The target is an AAA family ATPase from Eubacteriales.

Target sequence: MKKLNLIIADYDEEYLNSLYLYISSEYKAAFEINCFSNEELLLDGLKEIRNKDNLVLVIDERMYDKSIENMGISTIILLVDYDIDENDIKFIHKYKDIEFFKDKVIRAYSENNPENTTNLQSNNAETTIIPIYSPVGGSGKSTIAAAISVALSQQGKEVFYLNLEDIQSTDLYFNGENNKNLSDVIFEVKDRAENFASKLVSSINVDKNTNVSYLNPTESIFDIEDMTEEDAKWLVEGICSVKKYNYIVIDMSSKYNSLYNMILKSDLTRNIICPIISDNTSLIKLEKYVSNISYRDQRTIEKYYFLYNINNEKYQLEGLNSEYNVNFNTIIPENDQLRKLSGQDVINSDFIRYYMNKIIQELEL

Starting minibinder: MEAVEENGRWRLVVDDPEYAGRFQLVQFRRKVTVRILEPVPQELTRQALRVLRRLPDYNYELQAPDGKILAMRFRDLRADRR

Modelled complex:
Amino acid sequence: MKKLNLIIADYDEEYLNSLYLYISSEYKAAFEINCFSNEELLLDGLKEIRNKDNLVLVIDERMYDKSIENMGISTIILLVDYDIDENDIKFIHKYKDIEFFKDKVIRAYSENNPENTTNLQSNNAETTIIPIYSPVGGSGKSTIAAAISVALSQQGKEVFYLNLEDIQSTDLYFNGENNKNLSDVIFEVKDRAENFASKLVSSINVDKNTNVSYLNPTESIFDIEDMTEEDAKWLVEGICSVKKYNYIVIDMSSKYNSLYNMILKSDLTRNIICPIISDNTSLIKLEKYVSNISYRDQRTIEKYYFLYNINNEKYQLEGLNSEYNVNFNTIIPENDQLRKLSGQDVINSDFIRYYMNKIIQELEL
Amino acid sequence: MEAVEENGRWRLVVDDPEYAGRFQLVQFRRKVTVRILEPVPQELTRQALRVLRRLPDYNYELQAPDGKILAMRFRDLRADRR
Repeated sequence: MKKLNLIIADYDEEYLNSLYLYISSEYKAAFEINCFSNEELLLDGLKEIRNKDNLVLVIDERMYDKSIENMGISTIILLVDYDIDENDIKFIHKYKDIEFFKDKVIRAYSENNPENTTNLQSNNAETTIIPIYSPVGGSGKSTIAAAISVALSQQGKEVFYLNLEDIQSTDLYFNGENNKNLSDVIFEVKDRAENFASKLVSSINVDKNTNVSYLNPTESIFDIEDMTEEDAKWLVEGICSVKKYNYIVIDMSSKYNSLYNMILKSDLTRNIICPIISDNTSLIKLEKYVSNISYRDQRTIEKYYFLYNINNEKYQLEGLNSEYNVNFNTIIPENDQLRKLSGQDVINSDFIRYYMNKIIQELEL
Repeated sequence: MEAVEENGRWRLVVDDPEYAGRFQLVQFRRKVTVRILEPVPQELTRQALRVLRRLPDYNYELQAPDGKILAMRFRDLRADRR
């Protein structure tokens, strides 16, 4: 199967990133994608390509000049923000044609290279667990857990959100008509009920706006504390049995307990998202935690994806200058407009969706 | 400049000691991010990009000091493994 080498260039890096994340999520197998927001870097990148046979350049019209034209690239598509003839394969409208992007690229390439084809193949993987875990409180963990669940569902994945905190905020993010809750399900787990799958199905909610499956919060703060490792295993296996979910996203407690080992060390857990808020106490605690885990359990630390959640401009860059032995994989900048929004409005915002899609792409989910 | 692998992790080696501290390399599995923490001569930015592009089994991201993404690559690396 031959991949197209897709080069996308635009001075507007926010647009470029959004387009990149959309294409990489929708058309993973079709393209190798290289993006540039700087002309000198674009020119260097183009010069290093020896085989241009499967190259397509998609470039903002304002960035296209004689230097690029003179490189002799056979398939060039211009991104424009004015109305175009929809049959003209040399142009893509930046904002109106996004859903037709792949088709226009393939058409333009095929007219120059009629022998080539591409295939898209959906990923069909077994259920995996994505724990959202932080050794420090106040990290934005619950917002991230809900937000990534929504982002995965919006990409067409079947997602179950499971909250395993003692005091749960699930109903801040999701709405459903079923009044049964996680306490009802835990009761049936403790009983090892033979009809557990039926009881579980009758308790599951599906949020109509996001299509995320979940369970309403526990009634008692002791319900999660009283769960054993075997109880949690039974619950997770039951969730996997009642529907083919792609992901179980778990909002973890920060406490070290028996559930920690079951979930974080499980073979179903390939990735652990670890949010940290921007303050010195959190950074010091994180460094101590990572140092301890790295020494004792290198396999588990390799699963960690560190997310720096900036809530204070004063501390914006301290994690980047790494006096601490932790480097952040993604940095979410401060956004004052989110402070006024409800939990549901935050997780559905374009700002948060962008960063969740970035995480999803980096984790190859 | 060059990237050197130590104990399964990549590290960036910058020849000019004046600028060595202005680069940060972060790796997550098969993605390598280079952050430019403070302004550097454009030639060093170009060298960083060349180093990143020469890691053929990796996706990458190159960031300017203000967090602006200058270049990045996505390839579905799972499809290339057998």

Every structure and every change in binding here is a computer prediction, and none is an experimental observation.

## Variant 1: F28->Y

We begin on the binder's third strand, where F28->Y adds a hydroxyl to an aromatic ring. The starting design cannot be placed reliably on the target, so we cannot say what F28 touches. With F28->Y, the binder is predicted to grip the target about the same. Its placement stays uncertain, and the start remains our working design, the one we edit next.

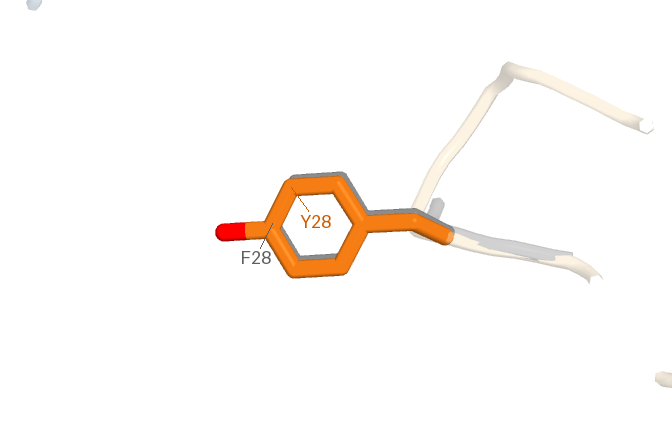
F28->Y, with the old side chain gray and the new one orange; target residues would be blue, but none is close enough to draw. Only one of the repeated predictions is pictured each time, with dashes for its possible hydrogen bonds; the text follows the consensus of the predictions, so the two can differ.

## Variant 2: L49->G

In the binder's first helix, L49->G removes a leucine side chain whose partners are likewise unknown. As far as binding goes, the edit is predicted to be detrimental. There are no trustworthy contacts to explain this, but glycine gives up hydrophobic surface and tends to destabilize helices, and either could matter. We keep the leucine.

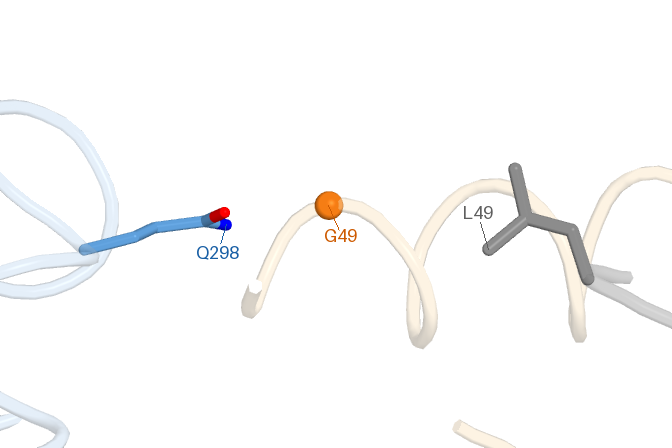
L49->G, shown with target Q298.

## Variant 3: D76->W

Now take a binder loop, where D76->W swaps a small acidic residue, with no established contacts, for a large aromatic one. Once it is introduced, the modelled binder is neither tighter nor weaker. It still has no clear position on the target, so we learn little about this residue's surroundings and keep D76.

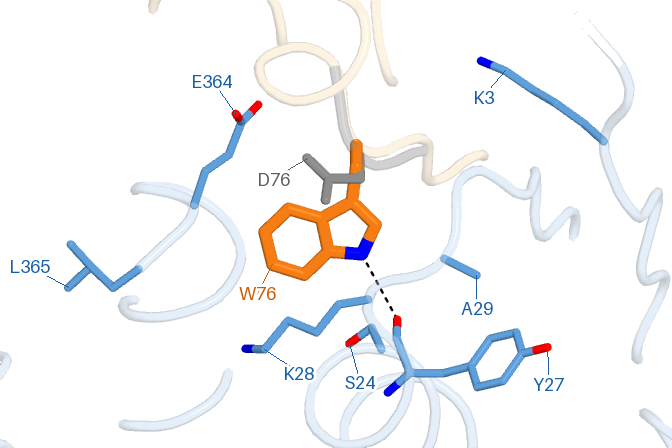
D76->W among target residues including K3, S24, Y27 and K28.

## Variant 4: F74->S

On the binder's sixth strand, F74->S replaces a ring we cannot yet place with a small polar group. With this edit, the computed grip is worse. Losing a broad hydrophobic surface is a plausible cause, although the complex is too uncertain to confirm it. F74 stays.

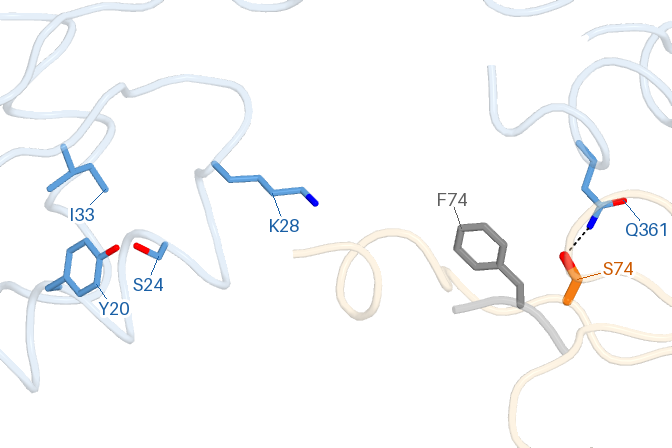
F74->S, with target Y20, S24, K28, I33 and Q361.

## Variant 5: N59->Y

N59->Y puts a tyrosine on the binder's fifth strand, in place of an asparagine whose contacts are unresolved. For predicted binding, the edit is detrimental. We have no dependable picture of the interface to tell us why, and the working design is unchanged.

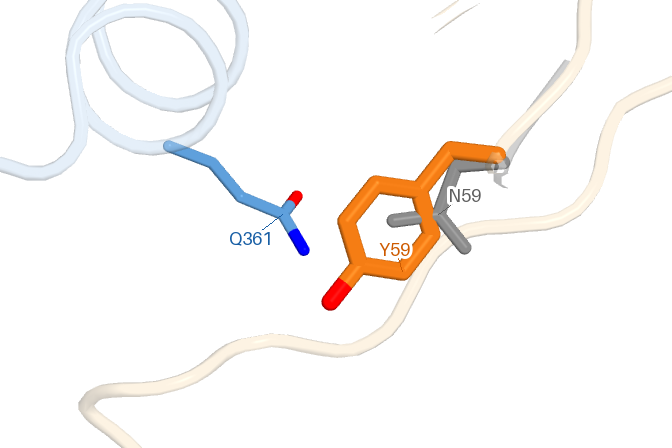
N59->Y, shown with target Q361.

## Variant 6: R75->N

R75->N shortens a binder loop residue and removes its positive charge. Again, we cannot assign the old side chain a partner. Once the edit is made, the binder is expected to be weaker. Perhaps the charge or the reach of arginine is useful, but this variant has no reliable placement either. We retain R75.

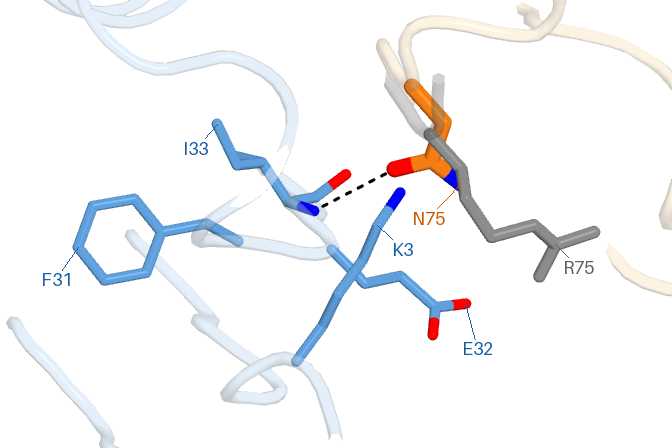
R75->N, with target K3, F31, E32 and I33.

## Variant 7: M72->R

Back on the sixth strand, M72->R exchanges a methionine of unknown contacts for a long, positively charged side chain. With M72->R, the binder is predicted to grip the target far better, and this becomes the working design.

Now we have an interface to read. Binder R72 hydrogen-bonds to target N17 and lies against target Y20 and C35, while its backbone hydrogen-bonds to that of C35, on a target strand. Arginine probably suits this spot because it does two jobs: its carbon stem packs much as methionine can, and its tip donates a hydrogen bond, which methionine's side chain cannot.

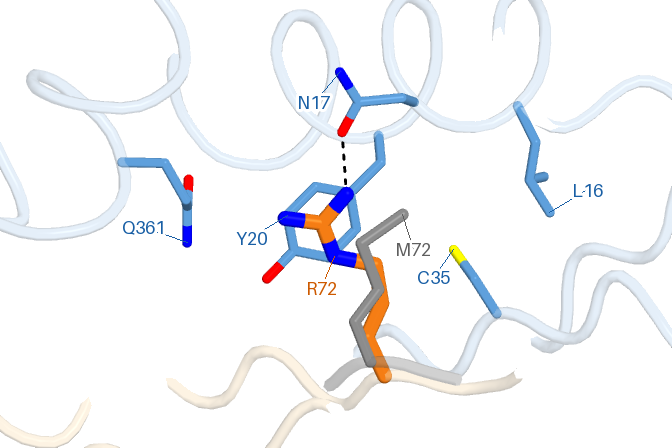
M72->R, with target L16, N17, Y20, C35 and Q361.

## Variant 8: R73->K

Next door, binder R73 rests against target N34, and R73->K keeps the charge on a slightly shorter side chain. As far as modelled binding goes, the edit is neutral. Lysine makes the same contact, which suggests that either long side chain will serve. We carry on with R73.

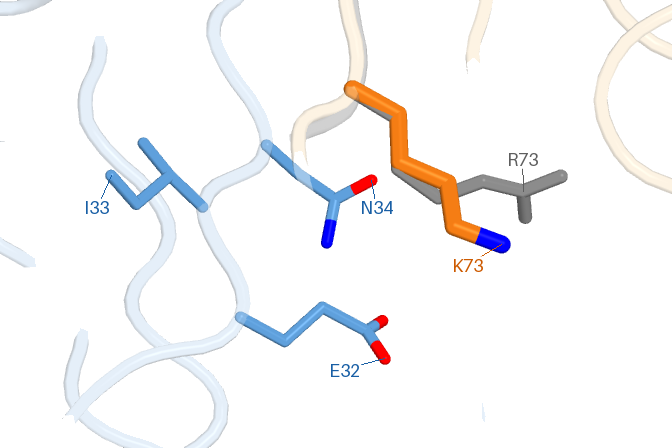
R73->K beside target E32, I33 and N34.

## Variant 9: D76->W

Here is D76->W again, this time in a working design that contains R72, where the loop's aspartate sits against target K28. Once the tryptophan is introduced, the binder becomes far weaker in the prediction.

W76 still touches K28 and also reaches target N123, so the contacts alone do not explain the loss. The bulky ring may fit poorly, or the negative charge may be missed beside a lysine. Why was the same edit neutral earlier? Possibly there was no settled interface to disturb. We keep D76.

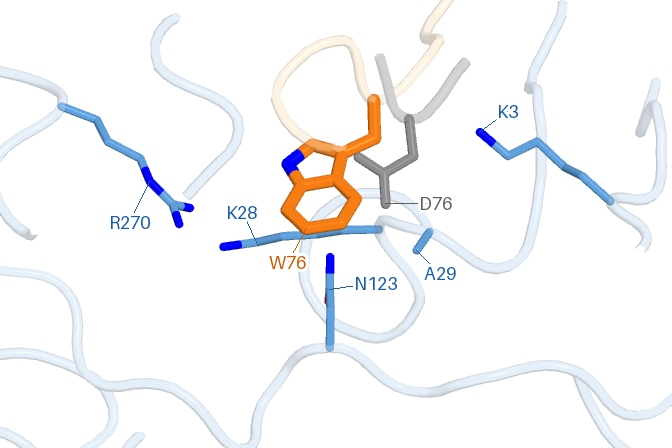
D76->W, with target K3, K28, A29, N123 and R270.

## Variant 10: Q24->H

Q24->H changes a glutamine on the binder's third strand that only grazes target E318. With histidine there, the predicted grip is about the same. The new ring is just as marginally in contact, so this position probably contributes little. Q24 stays.

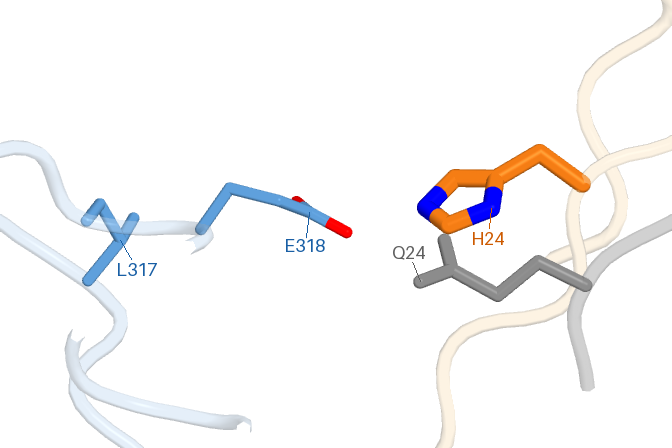
Q24->H near target L317 and E318.

## Variant 11: R53->M

Consider R53->M in the binder's first helix. The arginine hydrogen-bonds to target N34, lies against target G45 and forms a salt bridge with target E48. As far as binding goes, the edit is predicted to be beneficial, and it joins the working design.

M53 gives up those polar bonds and nestles against target F36, G45 and E48. Elsewhere, binder R50 gains contact with target E48, while binder F28 loses its packing against target Y305, N329 and L363. A likely reading is that the surface formed by F36 and G45 prefers a flexible hydrophobic side chain to a charge that must shed water to fit.

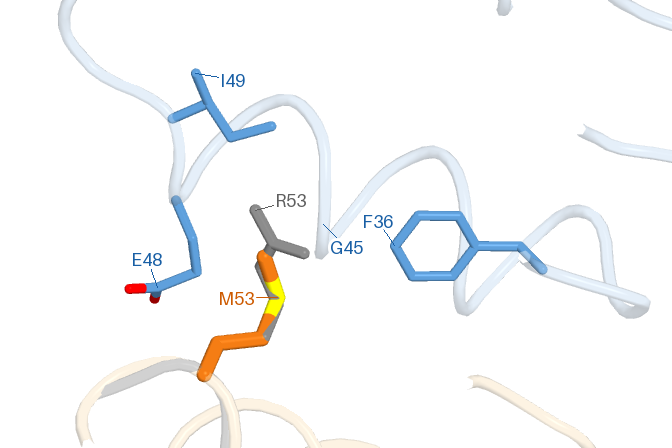
R53->M, with target F36, G45, E48 and I49.

## Variant 12: A79->L

In the binder's second helix, A79->L enlarges an alanine that just brushes target K3. Once it is introduced, the binder is computed to be neither tighter nor weaker. Leucine also makes only glancing contact, so its extra surface apparently finds little to cover. We keep the alanine.

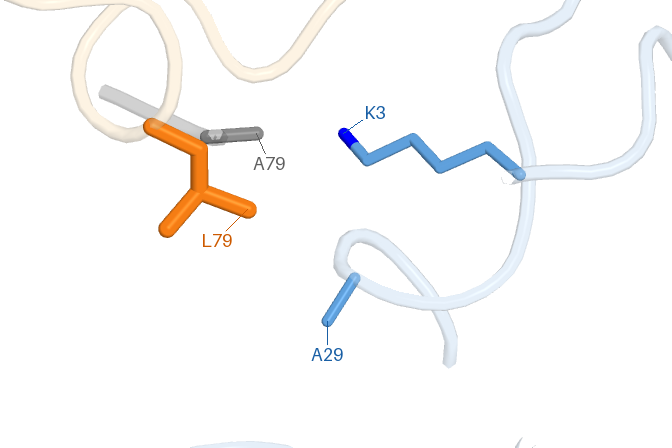
A79->L near target K3 and A29.

## Variant 13: R72->M

R72->M returns methionine to the sixth strand, replacing the arginine that hydrogen-bonds to target N17 and lies against target Y20 and C35. With this edit, the binder is predicted to grip far worse.

Notice how much survives: M72 touches all three residues and keeps the backbone bond to C35. What disappears is the hydrogen bond to N17, along with the contact between binder D76 and target K28. Having seen the exchange in both directions, we can infer that arginine's polar tip is probably what matters. R72 stays.

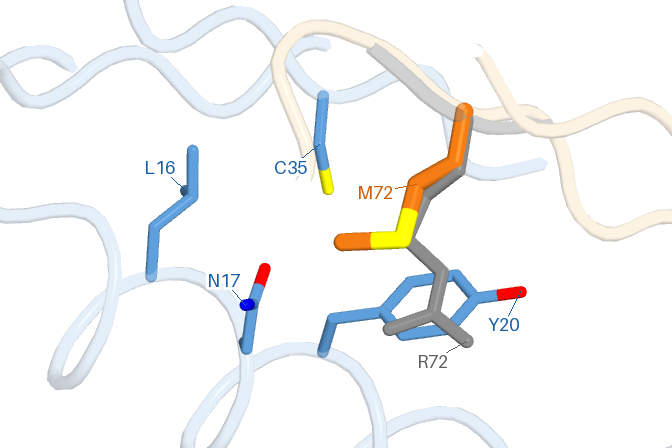
R72->M, with target L16, N17, Y20 and C35.

## Variant 14: Q42->M

Q42->M alters a glutamine in the binder's first helix that both touches and hydrogen-bonds to target E40. For computed binding, the edit is beneficial, and we carry it forward.

M42 loses the hydrogen bond but lies against both E40 and target L41, so hydrophobic contact with that leucine may explain the gain. Distant changes could contribute too: binder F28 regains target Y305 and L363, and binder R29 hydrogen-bonds to target N271. Meanwhile, packing is lost between binder R46 and target D44, and between binder D76 and target K28.

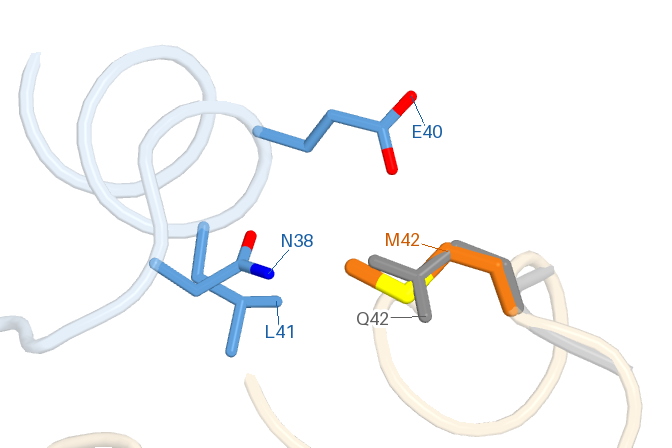
Q42->M, with target N38, E40 and L41.

## What the target favors

The best design of the series carries Q42->M/R53->M/M72->R. It is predicted to bind far better than the start, with a confidently modelled interface.

Final sequence: MEAVEENGRWRLVVDDPEYAGRFQLVQFRRKVTVRILEPVPMELTRQALRVLMRLPDYNYELQAPDGKILARRFRDLRADRR

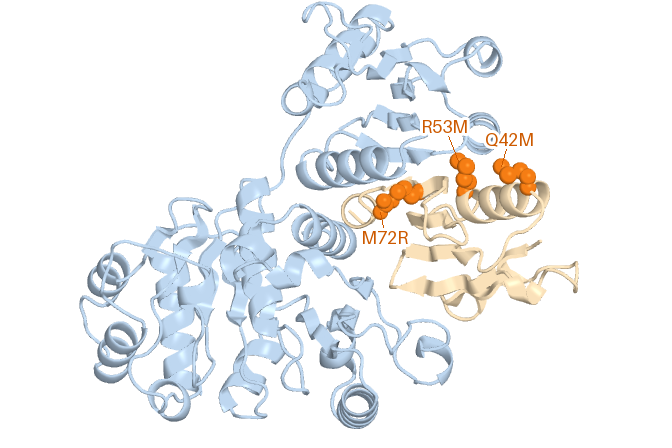
The whole final complex, with the target pale blue, the binder pale orange and the side chains that differ from the start as orange spheres.

So what do the predictions favor? First, a binder strand that pairs with the target's backbone: binder L70, R72 and F74 bond to target S37, C35 and I33, respectively. Arginine at position 72, reaching target N17, has the strongest support. Binder F74 lies against target Y20, S24, K28 and I33, and binder R75 forms a salt bridge with target E32, which in hindsight may explain why shrinking either fares poorly.

Second, they favor a helix with a hydrophobic face, where binder M42, L49 and M53 cover the patch around target F36 and L41. Beside that face, binder R46 and R50 pair with target D44, and binder R54 with target E48, though no variant tests those charges.

The edits at binder positions 24, 73 and 79 make little predicted difference. What to avoid is methionine at 72, tryptophan at 76 once the binder is seated and, on less certain structural grounds, glycine at 49, tyrosine at 59, serine at 74 and asparagine at 75. Overall, the predictions favor a paired strand anchored by arginine, next to a hydrophobic helix face edged with positive charge.